The target is thiamine biosynthesis protein ThiS from Actinomycetes.

Target sequence: MQIVVNGETAQVKDNLTIAQLVAQLYGSDSGFGIAVAIGDDVLKRAQWESTIICDGDKIEILSAVQGG

Starting antibody Fv, numbered sequentially along each chain: VH: QLQLQESGPGLVKPSETLTLTCTVSGGSVDSAFYRWVWIRQPPGKGLEWIGHILYYDITFYNPSLKSRVTVSVDTSKNQFSLKLNSVAATDTALYYCARFEAEPFSTSIEIWGQGTLVTVSS VL: QSALTQPASVSGSPGQSITISCTGTSSEMGDYNFVSWYQQHPGKAPELMIYKDSERPSGVSDRFSGSKSGNTASLTISGLQAEDEADYYCSSNIYGKRYVFGGGTKLTVL

Predicted starting complex, target first:
């Protein structure tokens, strides 16, 4: 299915969660300092593992990148 | 040690489809937190990112090529592939496959193939 | 689409220091879009010299240093040697969604 991530088109598998997407783009430990929205709806971090991405979703990920 | 090997035709006719395959040995293409990348370099010119695929088949393409390009993984053959439709002379280039680390704060270990030259000519 | 802007060529004498610039838009070169630098000798694949703006991979000489300020990254090579004569490319990693390379710089050691 096709989605948009920070304005870039991506293809993804069905049943992909927000948690899985963030981990693949920003690493498994990068949840700190990250905010995620689908459309206008900001997701709490607790929702990431249970939120399944839908076809055509427009996802905005804001990251405050910190060294380890 | 993980190694990458490009394979495919060295010569392709205009308007045809270019298909290249990268064979992964010493590791698995079905590994999380890596990017499986295609990059090209026209003779005497600079590097151009084509596209890449991540775990869960998350795929991104260069906007200038996205209408013609597909990157895919075949886990049963431990390979990832590039398909470029409707090639022209401007697609003549040295094509590299690579594995990049997906985590922005880890040690950046990049593994590149040796490159394969593709010439688009009649 | 658009390459990051690098000078087409730079030159220096053995023992000198040189700096190669790499400039992009704010969307390409923001604080969290890490810049890498590659050295490429003729007939060879690119070799990573700098990542995460300023880090050196194991085995890369400390004569190579990187920095980024605003929308401009810089590669500095001190103590120039004949072996440093090569093409140099910057790239920006836009959080794994996109990579943009610079147009490349030919370094000549005179």

All structures and binding effects described here come from calculation, not from experiment.

## Mutant 1: heavy-chain Y55N

Heavy-chain Y55N, in CDR-H2, gives a poorer predicted binder than the starting design. The substitution trades a large aromatic ring for a small polar amide. Neither antibody can be placed reliably on the target, so no particular contact accounts for the difference.

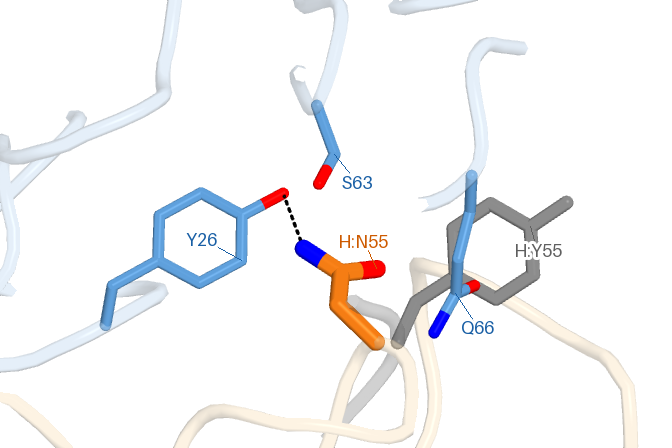
Heavy-chain Y55N is shown with the earlier antibody superposed on the mutant's pose, the old side chain in gray, the new one in orange, and target Y26, S63 and Q66 in blue. Each close-up shows one of several predicted models, with close polar atoms joined by dashes; the text follows the consensus of the predictions, so the two can differ.

## Mutant 2: heavy-chain Y56G

With Y56G at the next heavy-chain position, the antibody is predicted to bind worse than the starting design. Glycine removes the side chain and generally makes a loop more flexible, but the binding mode is uncertain both before and after, leaving the cause open.

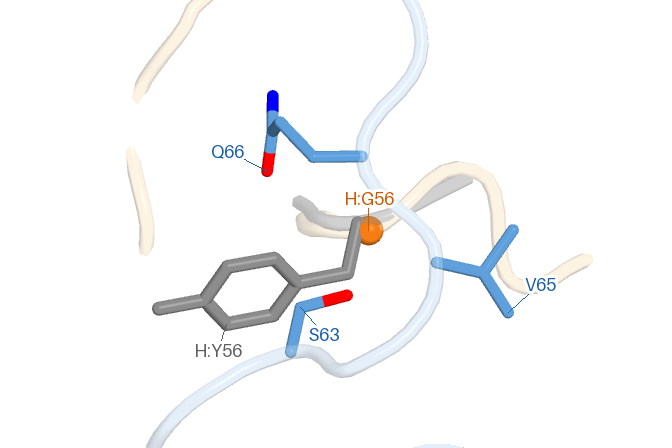
Heavy-chain Y56G appears with target S63, V65 and Q66, the earlier antibody overlaid on the mutant's pose.

## Mutant 3: heavy-chain I58N and T59W

The heavy-chain CDR-H2 pair I58N and T59W is disfavored by the calculation. One substitution makes a hydrophobic position polar, and the other replaces a small side chain with a bulky indole. There is no dependable model of either complex, and the two effects cannot be separated. The starting design remains the running best.

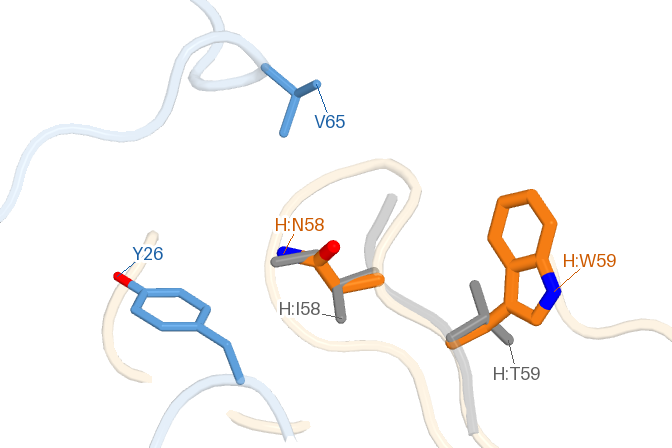
Heavy-chain I58N and T59W appear with target Y26 and V65, the earlier antibody overlaid on the mutant's pose.

## Mutant 4: heavy-chain P104G

Heavy-chain P104G, in CDR-H3, yields a far better predicted binder. The antibody now takes up a well-defined position, in which G104 forms a main-chain hydrogen bond with the backbone of target Y26. Proline restricts backbone angles and lacks an amide hydrogen, so glycine probably lets the loop adopt the shape needed to meet this helical part of the target. P104G is carried forward in the new running best.

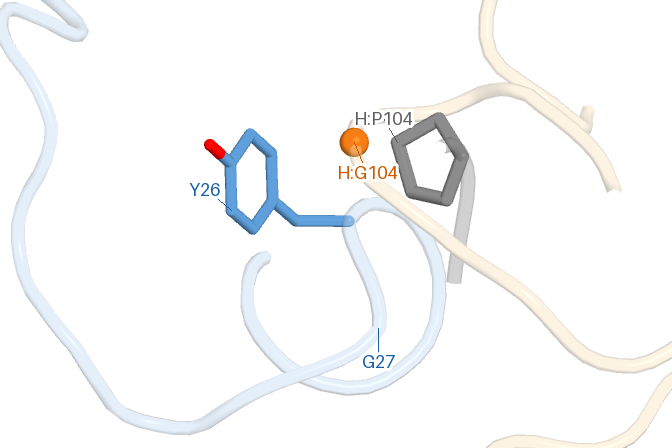
Heavy-chain P104G is shown beside target Y26 and G27.

## Mutant 5: heavy-chain R35H

Heavy-chain R35H, in CDR-H1, is predicted to bind far worse than the running best. Arginine hydrogen-bonds to the backbone of target L25, while histidine bonds to the backbones of both Q24 and L25. Heavy-chain A102 and light-chain Y95 also gain contacts with target Y26. However, heavy-chain F105 loses its packing against target L25 and I61 and its backbone bond with Y26. The shorter side chain may shift how the antibody sits, at a net cost in this background.

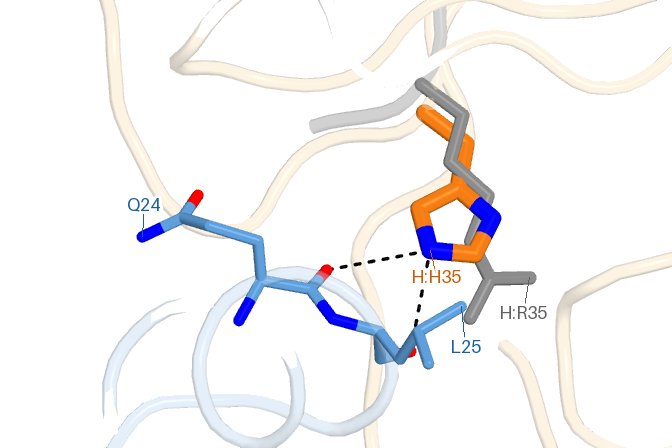
Heavy-chain R35H is drawn with target Q24 and L25.

## Mutant 6: heavy-chain L54I and F105M

Combining heavy-chain L54I in CDR-H2 with F105M in CDR-H3 makes a much poorer predicted binder. In the running best, L54 rests against target Q24 and L25, and the F105 ring lies among target L25, Y26, I34 and I61. The mutant has no reliable placement. Branching nearer the backbone at 54 or losing the ring at 105 could each spoil the fit, although both residues stay hydrophobic.

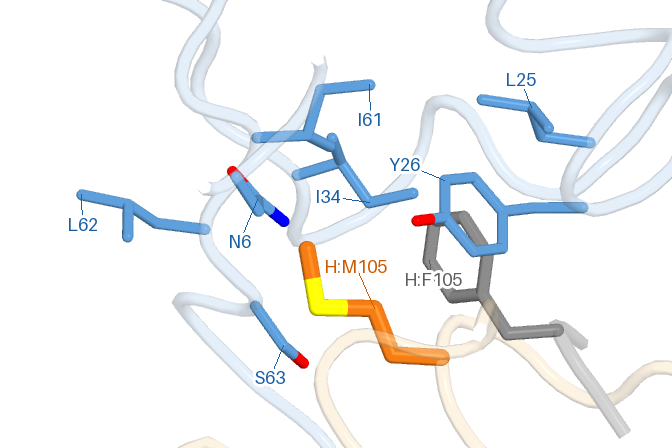
Heavy-chain F105M is shown with target residues including L25, Y26, I34 and I61.

## Mutant 7: heavy-chain Y55E and F60T

The calculation strongly disfavors heavy-chain Y55E together with F60T, both in CDR-H2. Beforehand, Y55 leans on target Q24 and F60 covers target A10 and L25; afterwards, the binding mode is uncertain. A carboxylate and a small hydroxyl-bearing side chain probably cannot replace the packing surface of two rings, but the share due to each is unknown.

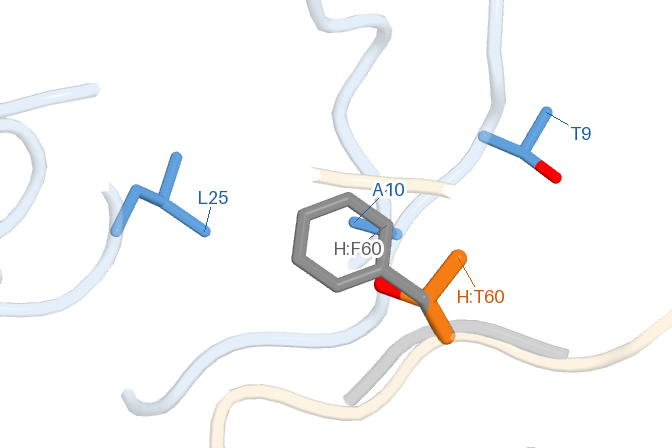
Heavy-chain F60T appears with target T9, A10 and L25.

## Mutant 8: heavy-chain E103D

The heavy-chain CDR-H3 mutant E103D is predicted to bind much worse. Both acidic side chains only graze target Y26, so the local contacts explain little. Farther away, heavy-chain D57 loses its salt bridge and packing with target K13, which heavy-chain Y56 now touches, and heavy-chain F105 loses contact with target L25. Shortening the side chain by one methylene may therefore act indirectly, through loop shape or antibody orientation.

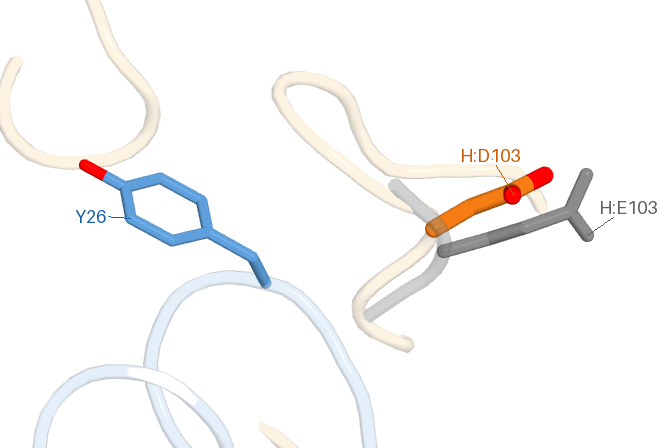
Heavy-chain E103D is shown next to target Y26.

## Mutant 9: light-chain K97V

Light-chain K97V, in CDR-L3, is favored by the calculation. Lysine lies against target V5 and N6, whereas valine meets E8 and L25. Heavy-chain F60 gains packing with target V5 and E8, and heavy-chain A102 with Y26. In exchange, heavy-chain F105 gives up its contact with target L25 and its backbone bond with Y26, and light-chain Y32 loses a hydrogen bond to the target S63 backbone.

A compact nonpolar residue plausibly suits the surface around target L25 better than a long charged one. The same two F105 interactions also disappear in mutant 5, so their loss alone need not be decisive. K97V joins heavy-chain P104G in the running best.

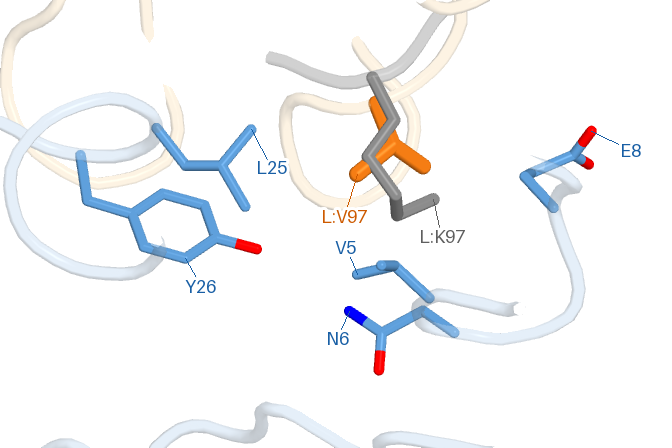
Light-chain K97V is drawn with target V5, N6, E8, L25 and Y26.

## Mutant 10: heavy-chain L54N and Y55H

Heavy-chain L54N with Y55H, in CDR-H2, gives a far poorer predicted binder. Asparagine replaces leucine's packing against target Q24 and L25 with a hydrogen bond to the Q24 backbone. Histidine keeps no consistent contact, where tyrosine touches Q24. Heavy-chain I58 gains contact with target L25, but heavy-chain F33 loses its packing against A23 and Q24 and its backbone bond to Q24. The new polar bond seems a poor exchange for close packing along the helix.

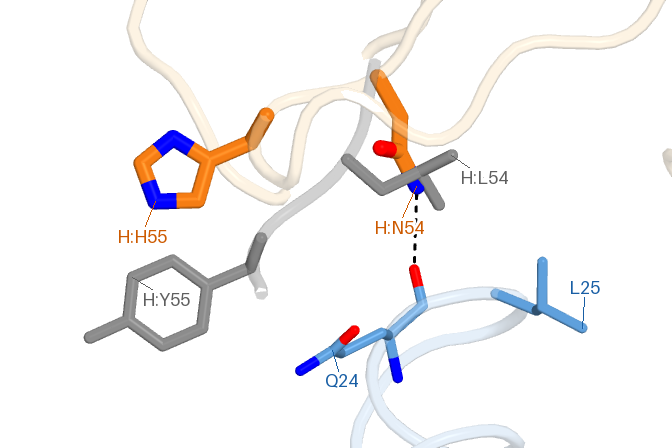
Heavy-chain L54N and Y55H are shown with target Q24 and L25.

## Mutant 11: heavy-chain Y55W

Heavy-chain Y55W is strongly disfavored by the calculation. Tryptophan sits against target Q24 just as tyrosine does, so the contacts do not explain the result. The larger ring or the missing hydroxyl may matter; aromatic character alone appears insufficient at this CDR-H2 position.

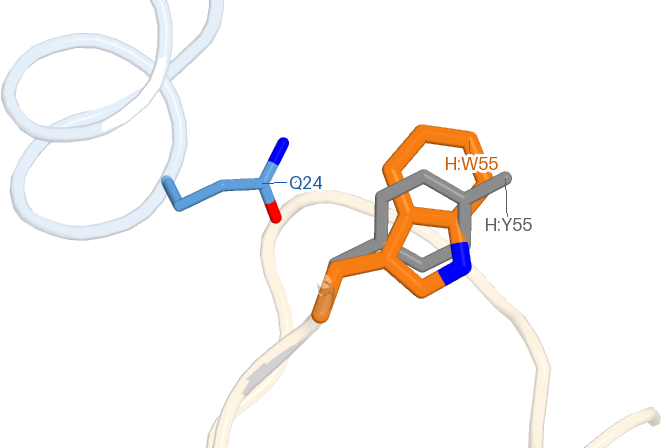
Heavy-chain Y55W appears beside target Q24.

## Mutant 12: heavy-chain T59N

With heavy-chain T59N, in CDR-H2, the antibody is predicted to bind far worse. Either residue makes a main-chain hydrogen bond with the backbone of Q11, in a target strand, and no altered contact accounts for the drop. One possibility is that beta-branched threonine better supports the extended backbone that such pairing usually requires.

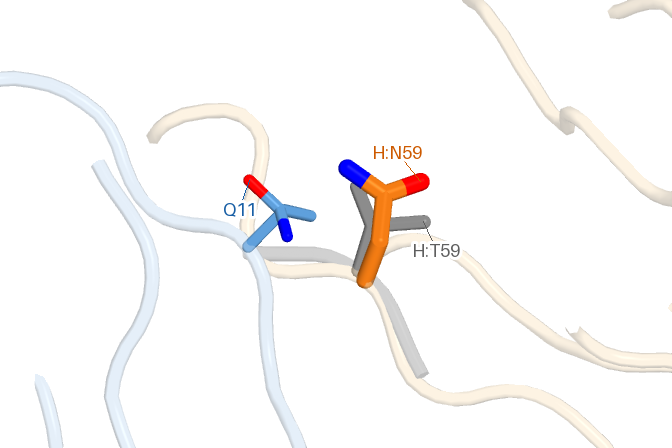
Heavy-chain T59N is drawn with target Q11.

## Mutant 13: heavy-chain G104P

Heavy-chain G104P, which restores the starting CDR-H3 residue, produces a much poorer predicted binder. The backbone hydrogen bond with target Y26 disappears, and proline only brushes L25 and Y26. Heavy-chain A32 and Y55 gain backbone bonds to target Q24, and heavy-chain E103 meets G27, but heavy-chain F33 loses its hold on A23 and Q24. As in mutant 4, proline seems to obstruct the loop's close approach, with effects reaching CDR-H1.

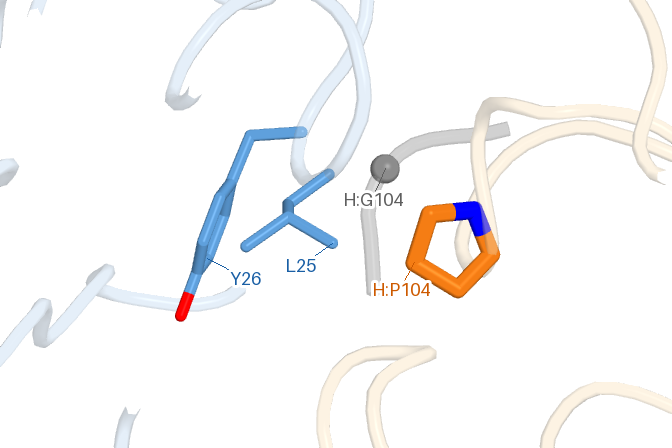
Heavy-chain G104P appears with target L25 and Y26, the earlier antibody overlaid on the mutant's pose.

## Mutant 14: heavy-chain L54I and A102F

The calculation heavily disfavors heavy-chain L54I in CDR-H2 paired with A102F in CDR-H3. In the running best, L54 contacts target Q24 and L25, and the small A102 fits against Y26. The mutant cannot be positioned with confidence. Phenylalanine may crowd Y26, but L54I is also present in mutant 6, which likewise loses a defined pose, so either substitution could be responsible.

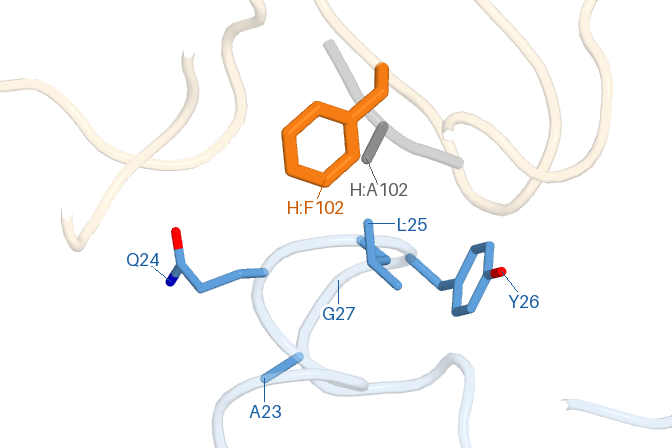
Heavy-chain A102F is shown with target A23, Q24, L25, Y26 and G27.

## Mutant 15: heavy-chain Y56D

Heavy-chain Y56D, in CDR-H2, is predicted to bind much worse. Tyrosine spreads across target L16, Q20 and Q24, whereas aspartate makes only glancing contact with K13 and L16. Light-chain V97 also loses its packing against target L25. The short acid forms no salt bridge with K13 and probably leaves bare the surface that the ring covers.

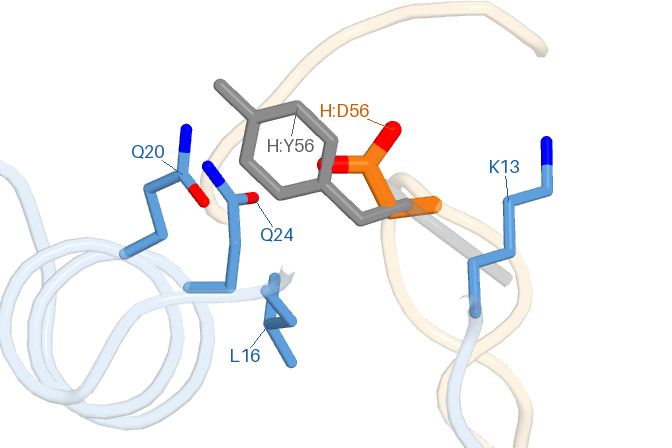
Heavy-chain Y56D is drawn with target K13, L16, Q20 and Q24.

## Mutant 16: heavy-chain A32E and R35H

Heavy-chain A32E and R35H, both in CDR-H1, together make a better predicted binder. Alanine scarcely reaches target Q24, while the longer glutamate lies against it and forms a hydrogen bond. Histidine keeps arginine's bond to the target L25 backbone and adds packing against that residue. Light-chain V97 gains contact with target V5, while heavy-chain F60 and F105 lose contact with target E8 and L62, respectively.

R35H alone is strongly disfavored in mutant 5, so its effect may depend on heavy-chain E32 or light-chain V97, or E32 may simply outweigh its cost. No mutant isolates A32E, so the credit belongs to the pair, and both are carried forward.

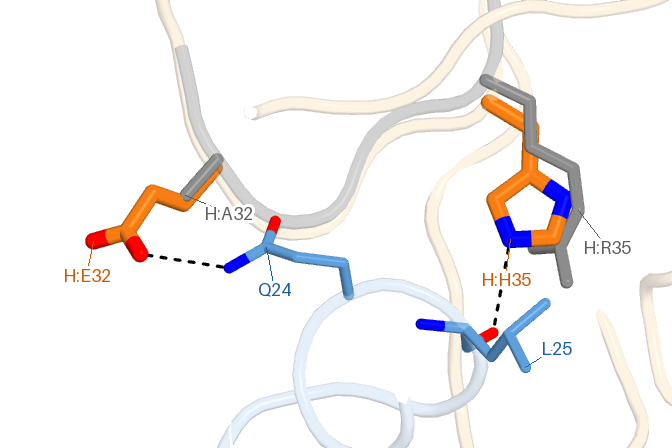
Heavy-chain A32E and R35H are shown with target Q24 and L25.

## The overall best design

The best design carries heavy-chain A32E, R35H and P104G with light-chain K97V. It is predicted to bind far better than the starting design, and its interface is modelled with confidence.

Final sequence: VH: QLQLQESGPGLVKPSETLTLTCTVSGGSVDSEFYHWVWIRQPPGKGLEWIGHILYYDITFYNPSLKSRVTVSVDTSKNQFSLKLNSVAATDTALYYCARFEAEGFSTSIEIWGQGTLVTVSS VL: QSALTQPASVSGSPGQSITISCTGTSSEMGDYNFVSWYQQHPGKAPELMIYKDSERPSGVSDRFSGSKSGNTASLTISGLQAEDEADYYCSSNIYGVRYVFGGGTKLTVL

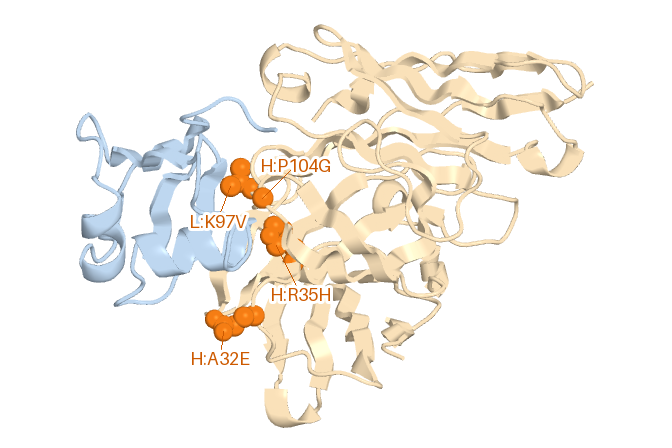
The whole final complex is shown with the target in pale blue, the antibody in pale orange and the side chains that differ from the start as orange spheres.

## What the predictions favor

The predictions favor close packing and backbone hydrogen bonds around the helix end formed by target Q24, L25 and Y26. The clearest preference is for glycine over proline at heavy-chain 104, which bonds to the target Y26 backbone while the small A102 and aromatic F105 pack beside it. Heavy-chain E32 and H35 are favored as a pair, offering hydrogen-bonding side chains to target Q24 and L25. Along the helix, the preferred heavy-chain residues are leucine at 54 and tyrosines at 55 and 56, supported by hydrophobic F33 and I58.

On the neighboring strands, a compact nonpolar residue at light-chain 97 and the ring of heavy-chain F60 both span target V5 and L25, while heavy-chain T59 pairs with the Q11 backbone. Modelled salt bridges join heavy-chain D57 to target K13 and light-chain R98 to target E8, although neither antibody position is varied here.

The calculations argue against replacing the CDR-H2 packing residues with smaller polar or charged ones, and against either combination containing heavy-chain L54I. Chemical similarity is no safeguard on this surface: heavy-chain Y55W, T59N and E103D each keep their local contacts, yet all are predicted to bind far worse.